Mutating a minibinder against a Pontibacter DUF6884 protein

The target is a DUF6884 domain-containing protein from Pontibacter.

Target sequence: MAIVYLISCVSVKKASKAAAADLYISSWFKKARAYTEKRADAWFILSAQYGLVRPDALIEPYEKTLNAMRKKERLEWADNVMKSILSNTTVGDHVVFLAGARYREFLAGRLSQLGYTVEAPLANMGIGEQLSWLGENKK

Starting binder sequence: DDDDDDEEAAIREILQEIIMMLADLAENTKDKEKKKMIKRRVKRLDKLKKEGNIKEIIKEIISVFKILQ

In silico complex, binder last:
């Protein structure tokens, strides 16, 4: 069983190509990345443009966000991302979402049905609470 | 087509994007009193979002922008 983190962030990005882990420059993302790197066996970015992205992949900045997509588009995105998750993980792995509701909505249930264990620790938190939660385990 | 989409939920996710932008602004603000004020407003917005009152959230956001000038 591996512990796999899936992170999404719709915030400000660098103006040019960067490794996906370095593309998002908000305080939230920096804290989420730091929290994840101490705990995950593997982690990936959920990109509205590129789907499931390895942290070291060089990608261009983009403006697309699931929050602005219609349901049909979000379903198509989720179908493609599910294929990528299955290719990069093993059924029975533990998946942790640090991601907004639109990014989780068609992934979390499907992963659980397939035999993954799934959690979304930020799901019922406001932004200030999320920042505090992500920062509480700094050492 | 897209007729099952929850318009209110979509609006709430966009409002959360705005709250996150304000939180990031607070982190990048050097003036201690302005930083503290923005953080208080983010906390208030988070509470309003939990309580489900979109009109109150919009009013608070507008109020914050007027103060930030």

All structures and judgments of binding here are computed predictions, with no experiment behind them.

The starting binder serves as the working design, against which each new design is compared. The first mutation is E33R, at a glutamate in the binder's second helix that has no lasting contact with the target. The modelled interaction is essentially unchanged. Arginine finds no partner either, which probably explains why reversing the charge matters so little, and E33 stays.

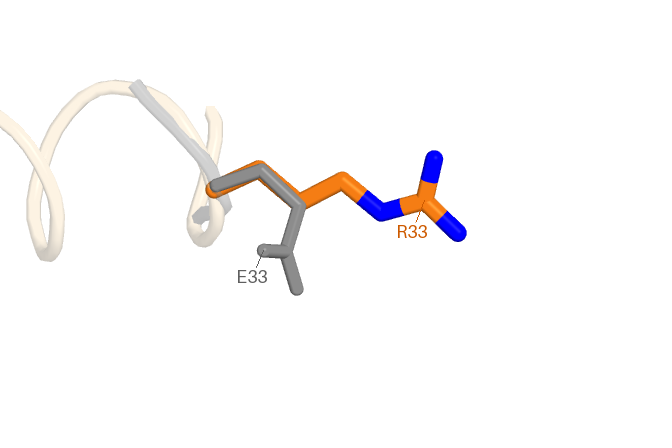
E33R, with the old side chain gray and the new one orange; target residues, blue in the close-ups, are too distant to appear here. The close-ups each come from a single predicted structure, whose polar contacts are dashed; some don't hold up in repeat predictions, and the text doesn't count them.

E13M+D46G alters both helices. In the first, E13 rests against target N67; in the second, D46 lies against target G126 and I127 and hydrogen-bonds to the backbone of I127 and G128. This design is expected to be a much weaker binder and is dropped. It cannot be placed reliably on the target. Glycine has no side chain to accept those hydrogen bonds and also destabilizes helices, though the loss of E13 may contribute.

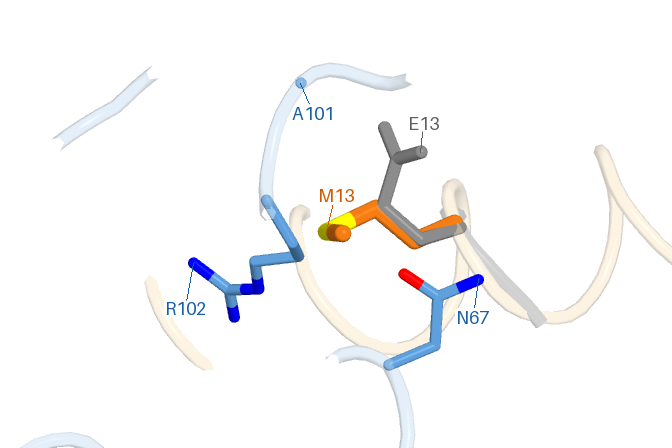
E13M laid onto the earlier design's pose, near target N67, A101 and R102.

D5M+M20G changes the first helix, where D5 forms salt bridges with target R74 and R102, and M20 nestles against target W28 and I127. The modelled interaction gets far weaker, so neither mutation is kept. No dependable binding arrangement emerges. Stripping methionine from a hydrophobic patch is a plausible cause, but its effect cannot be separated from that of D5M.

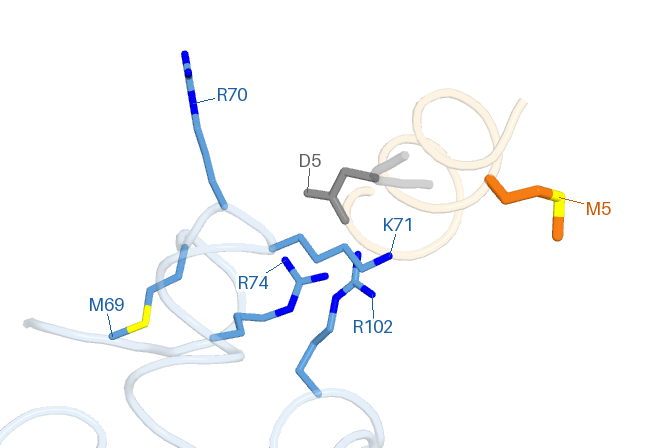
D5M laid onto the earlier design's pose, near target K71, R74 and R102.

In Q16E+M20H, both original residues touch target I127, and M20 also meets target W28. The result is expected to be a far weaker binder and is set aside. Its position on the target is uncertain. A new charge and a polar ring may both be poor company for these nonpolar side chains.

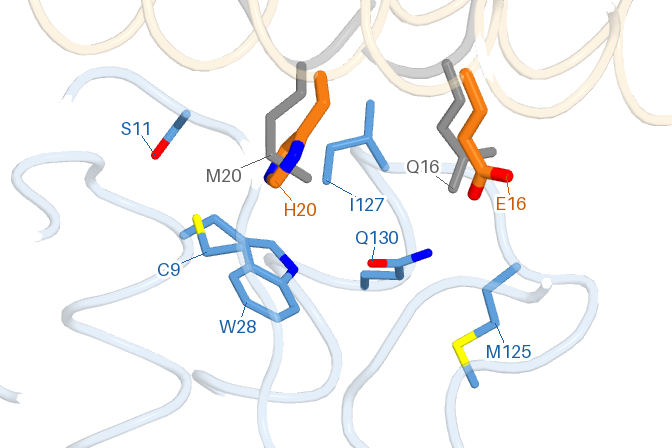
Q16E+M20H, with target residues including W28, M125 and I127.

D4T+M20E+E27D spans the first helix: D4 grazes target K71, M20 covers target W28 and I127, and E27 leans on target S27. The modelled interaction becomes much weaker, and the working design stands. Again the prediction settles on no trustworthy complex. Burying glutamate in a hydrophobic patch would be costly, although the accompanying mutations could share the blame.

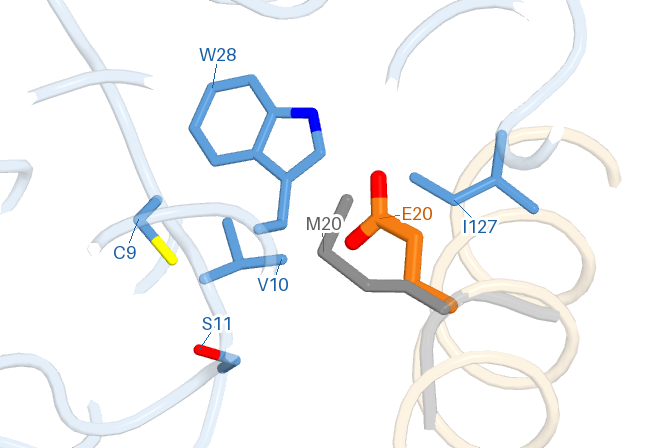
M20E among target V10, W28 and I127.

E27A shortens the glutamate that lies against target S27. Predicted binding stays about level, and the mutation is not adopted. Alanine only skims S27, and binder D24 loses a hydrogen bond to that serine. These contacts appear to add little in this design.

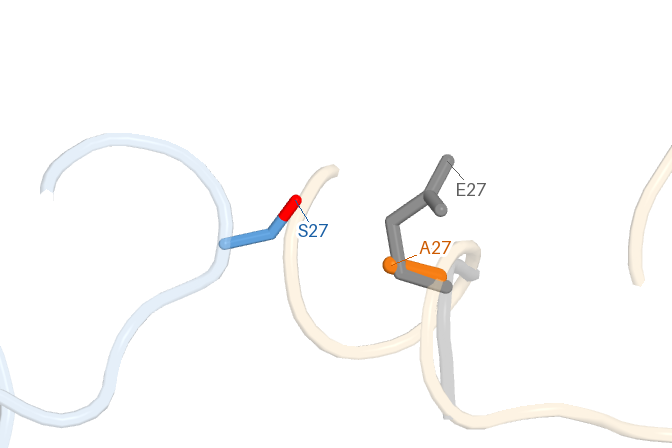
E27A beside target S27.

E17K reverses the charge of a first-helix residue that touches target V10 and N67 and hydrogen-bonds to the latter. A much weaker binder is expected, so E17 remains. The variant has no reliable placement from which to read contacts. Lysine's side chain cannot accept a hydrogen bond as glutamate's does, which may leave it mismatched with N67.

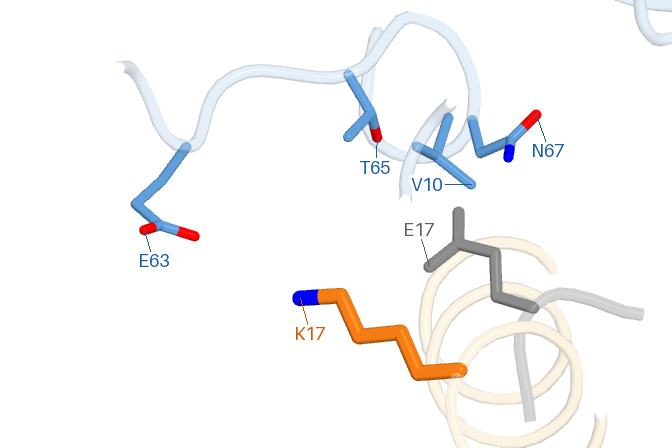
E17K with target V10, E63, T65 and N67.

D5A+E8R sits near the binder's acidic N-terminus. D5 pairs with target R74 and R102, while E8 makes no consistent contact. The modelled interaction gets stronger, and this becomes the working design. Neither new residue engages the target steadily. Instead, binder D6 takes over the salt bridges to R74 and R102, despite coming close to the negative target E105. The aspartate may be better placed from position 6, or reducing the crowded negative charge may steady the helix; neither mutation can be credited alone.

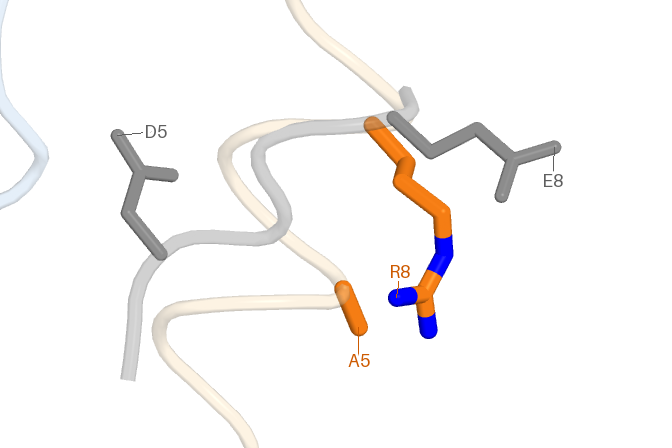
D5A+E8R, with the old binder laid onto the new pose and no target residue close enough to draw.

A23I enlarges a first-helix alanine that only brushes target I127 and L131. This design is expected to be a weaker binder and is not kept. Isoleucine does settle against both residues, but binder E17 loses its close fit with target N67, and binder E27 trades its fit against target S27 for a hydrogen bond. The added bulk may shift the helix enough to cancel the local gain.

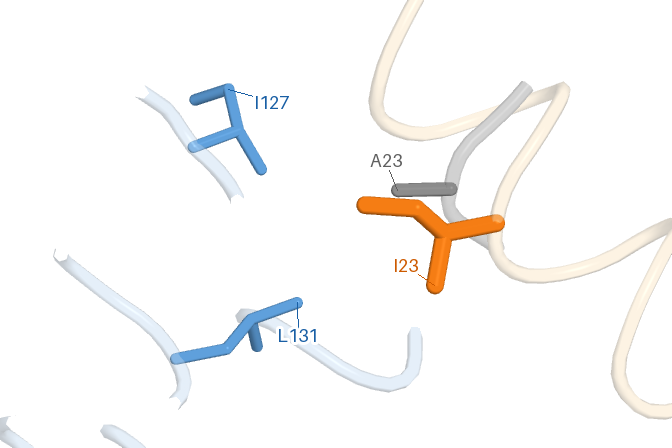
A23I facing target I127 and L131.

A23I+K49Q+K50R combines that substitution with changes in the second helix, where K49 has no regular partner and K50 forms a salt bridge with target E129. Together they make the modelled interaction stronger, and all three enter the working design. I23 meets target I127 and L131, Q49 touches target G126 and hydrogen-bonds to the I127 backbone, and R50 lies along E129 while keeping the salt bridge. Binder D46 also gains contact with target G128 and a hydrogen bond to the E129 backbone, though this brings like charges close. Since A23I alone is unfavorable, the benefit probably requires Q49, R50 or both.

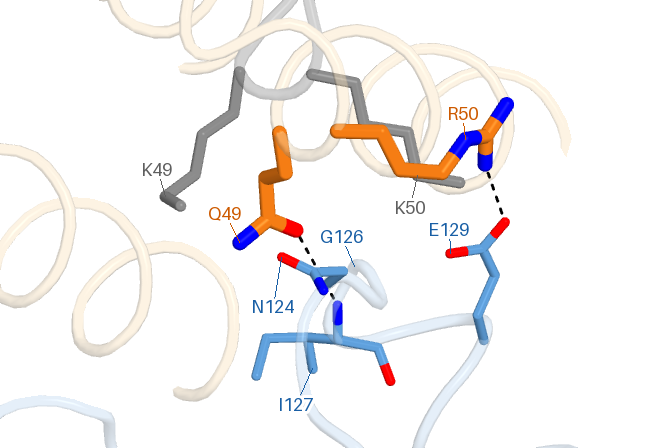
K49Q+K50R with target N124, G126, I127 and E129.

R50N puts a short, neutral amide in place of the arginine paired with target E129. The modelled interaction gets much weaker, so R50 is retained. Asparagine still hydrogen-bonds to E129, and binder Q16 picks up a bond to the backbone of target M125, but the salt bridge and close fit at position 50 are gone. Both reach and positive charge seem to matter here.

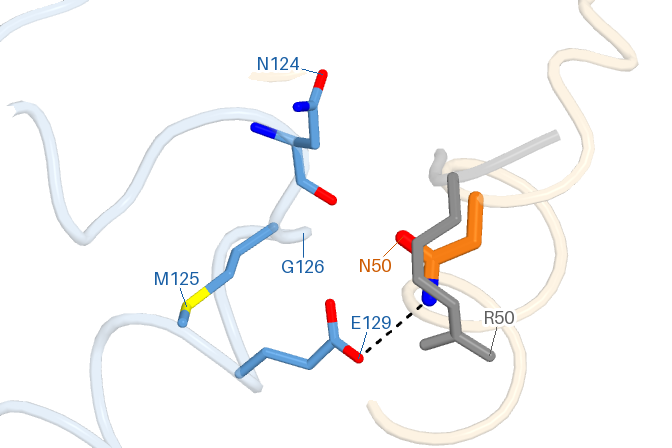
R50N near target N124, M125, G126 and E129.

M20F exchanges the methionine against target W28 and I127 for an aromatic residue. The design is expected to be a much weaker binder and is discarded. Phenylalanine reaches the same partners, yet binder D24 loses a hydrogen bond to target S27, and binder Q49 lets go of target G126 and I127. Hydrophobicity alone is apparently insufficient: the rigid ring may displace the binder where flexible methionine fits.

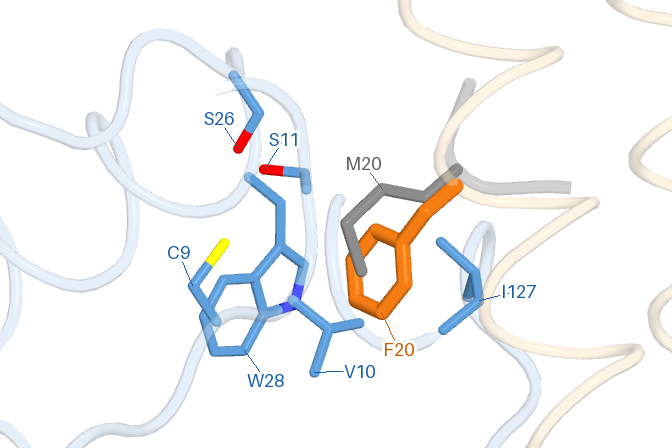
M20F amid target V10, S26, W28 and I127.

A10K lengthens a first-helix alanine in faint contact with target N67 and R102. The modelled interaction gets weaker, and alanine stays. The lysine ends up close to target R74, so repulsion between positive charges is a likely contributor, perhaps along with its size.

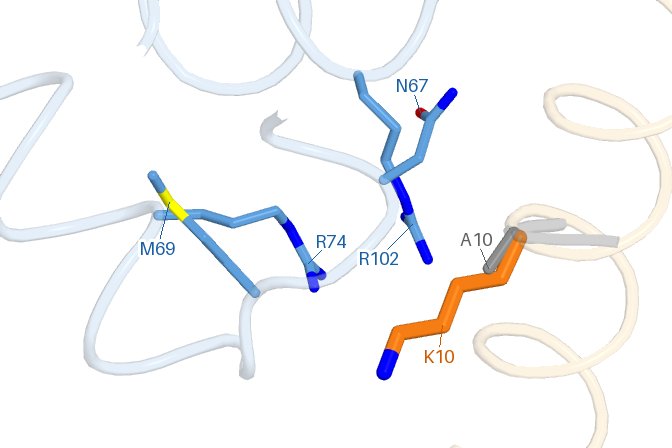
A10K with target N67, M69, R74 and R102.

In D6S+Q16L+V42A, the original D6 makes salt bridges with target R74 and R102, Q16 contacts target I127, and V42, in the second helix, grazes target G128. A far weaker binder is expected, and none of the mutations carries forward. S6 scarcely reaches R102, L16 still touches I127, and A42 has no stable contact. Binder D24 and D46 also lose hydrogen bonding to target S27 and E129, respectively. The missing salt bridges are a natural suspect, but this design does not isolate them.

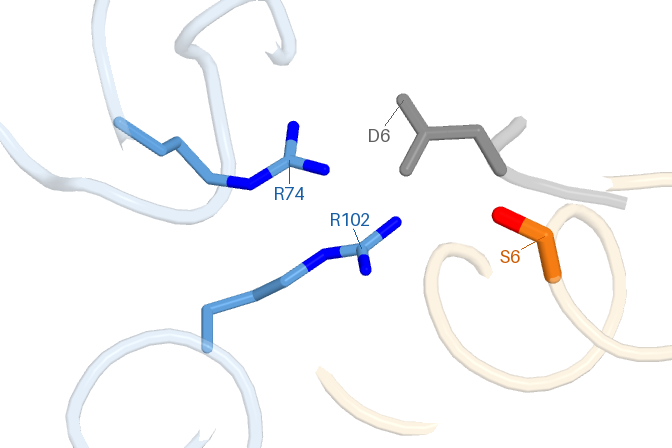
D6S opposite target R74 and R102.

E17Q+R50F neutralizes E17, which touches target V10 and hydrogen-bonds to target N67, and R50, the partner of target E129. The modelled interaction is much weaker, leaving the working design as it is. Q17 keeps V10 but loses the bond to N67. F50 lies on target N124, M125 and G126 instead of E129, and binder D46 loses its bond to the E129 backbone. The new surface contact seems a poor trade for the polar interactions, whichever mutation costs more.

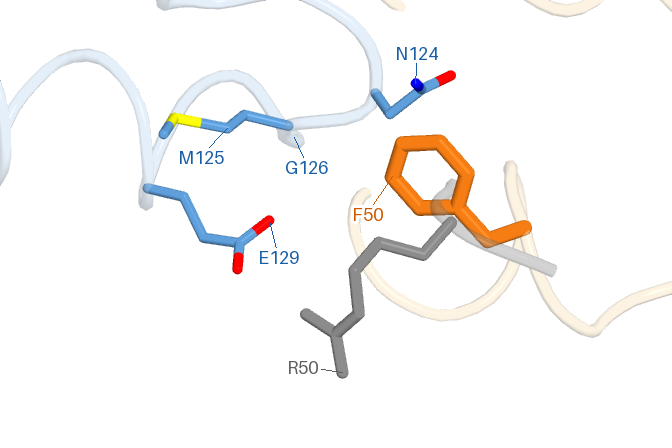
R50F with target N124, M125, G126 and E129.

D24N removes the charge from a first-helix aspartate that sits against target S26 and hydrogen-bonds to the backbone and side chain of target S27. This is expected to be a weaker binder, so D24 is kept. Asparagine preserves the S26 contact and the side-chain bond but loses the backbone bond. A carboxylate can accept hydrogen bonds through both oxygens, whereas the amide replaces one with a donor, which probably suits this site less well.

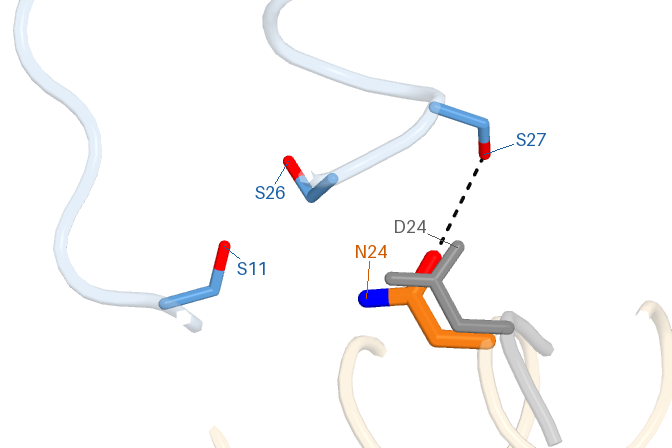
D24N beside target S11, S26 and S27.

Q16A trims the first-helix glutamine that rests on target I127. The modelled interaction gets stronger, and the mutation joins the working design. Alanine maintains the I127 contact, while binder E13 now lies against target R102. A small, helix-favoring residue may supply the useful nonpolar contact without having to accommodate a long polar side chain.

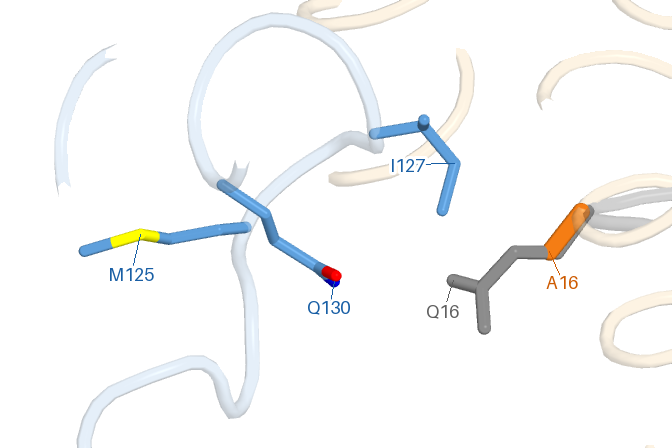
Q16A with target M125, I127 and Q130.

A10V adds a branched side chain where alanine lightly touches target N67 and R102. The design is expected to be a much weaker binder and is rejected. Valine only brushes N67, while binder E13 and D46 lose their close fit with target R102 and G128, respectively. With lysine also unfavorable here, the position may have little room, and valine's lower helix propensity could add to the cost.

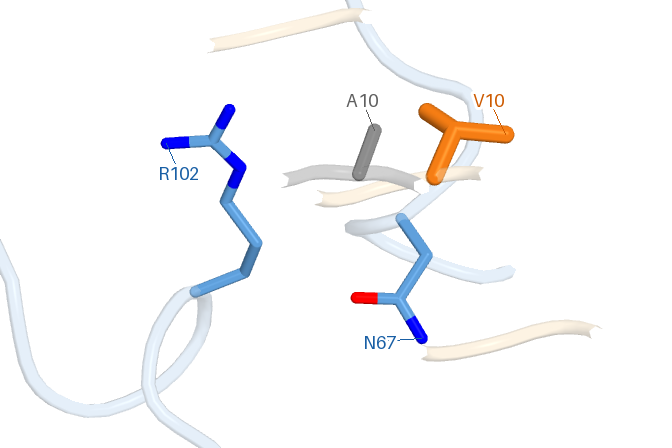
A10V near target N67 and R102.

A9G+E27D+V42G shortens A9 and V42, which make glancing contact with target R102 and G128, respectively, and E27, which hydrogen-bonds to target S27. The modelled interaction gets far weaker, and the mutations are left behind. G9 still grazes R102, D27 loses the hydrogen bond, and G42 has no lasting contact. Binder D46 also loses its fit against G128 and its bond to the target E129 backbone. Glycines may loosen both helices, though the individual effects are unresolved.

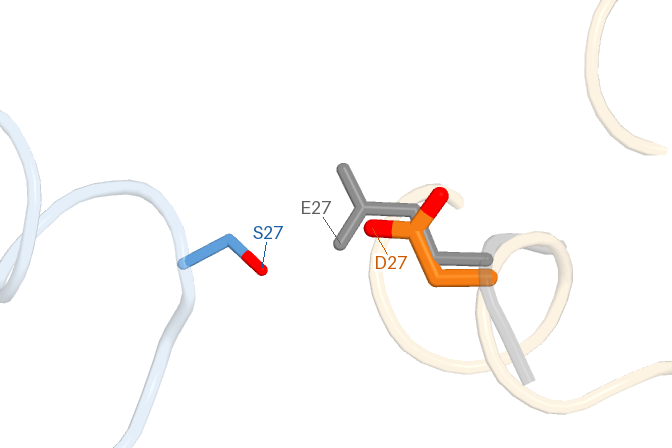
E27D next to target S27.

The best design overall carries D5A+E8R+Q16A+A23I+K49Q+K50R. Its interface is predicted with confidence, and it is expected to be a much stronger binder than the starting design.

Final binder sequence: DDDDADERAAIREILAEIIMMLIDLAENTKDKEKKKMIKRRVKRLDKLQREGNIKEIIKEIISVFKILQ

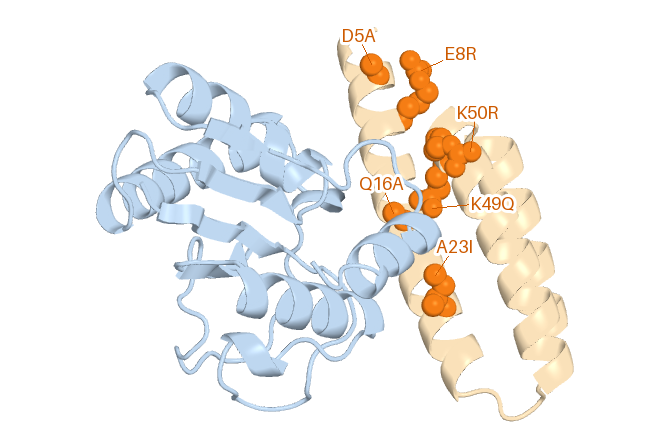
The whole final complex, with the target pale blue, the binder pale orange and the side chains that differ from the start as orange spheres.

Against this target, the predictions favor a closely fitted nonpolar face around target I127, made of binder A16, I19, M20 and I23, with M20 extending to target W28 and I23 to target L131. Alanine suffices at position 16, while isoleucine at 23 is favored only in the company of Q49 and R50. Every design replacing M20 fares much worse, although only phenylalanine is tested alone.

Around this face, the predictions favor specific polar partners. The first helix offers D6 to target R74 and R102, E13 to target A101 and R102, E17 to target V10 and N67, and D24 to target S26 and S27. On the second helix, D46 and Q49 hydrogen-bond to the target backbone in the stretch from I127 to E129, and a long, positive side chain at position 50 pairs with target E129.

The predictions disfavor lysine or valine at binder position 10, a positive charge at 17, an aromatic ring at 20, and loss of charge at 24 or 50. Glycine in the helices also looks risky, though it appears only alongside other mutations. Extra contact at one position is worth pursuing when the surrounding hydrogen bonds and salt bridges can stay in place.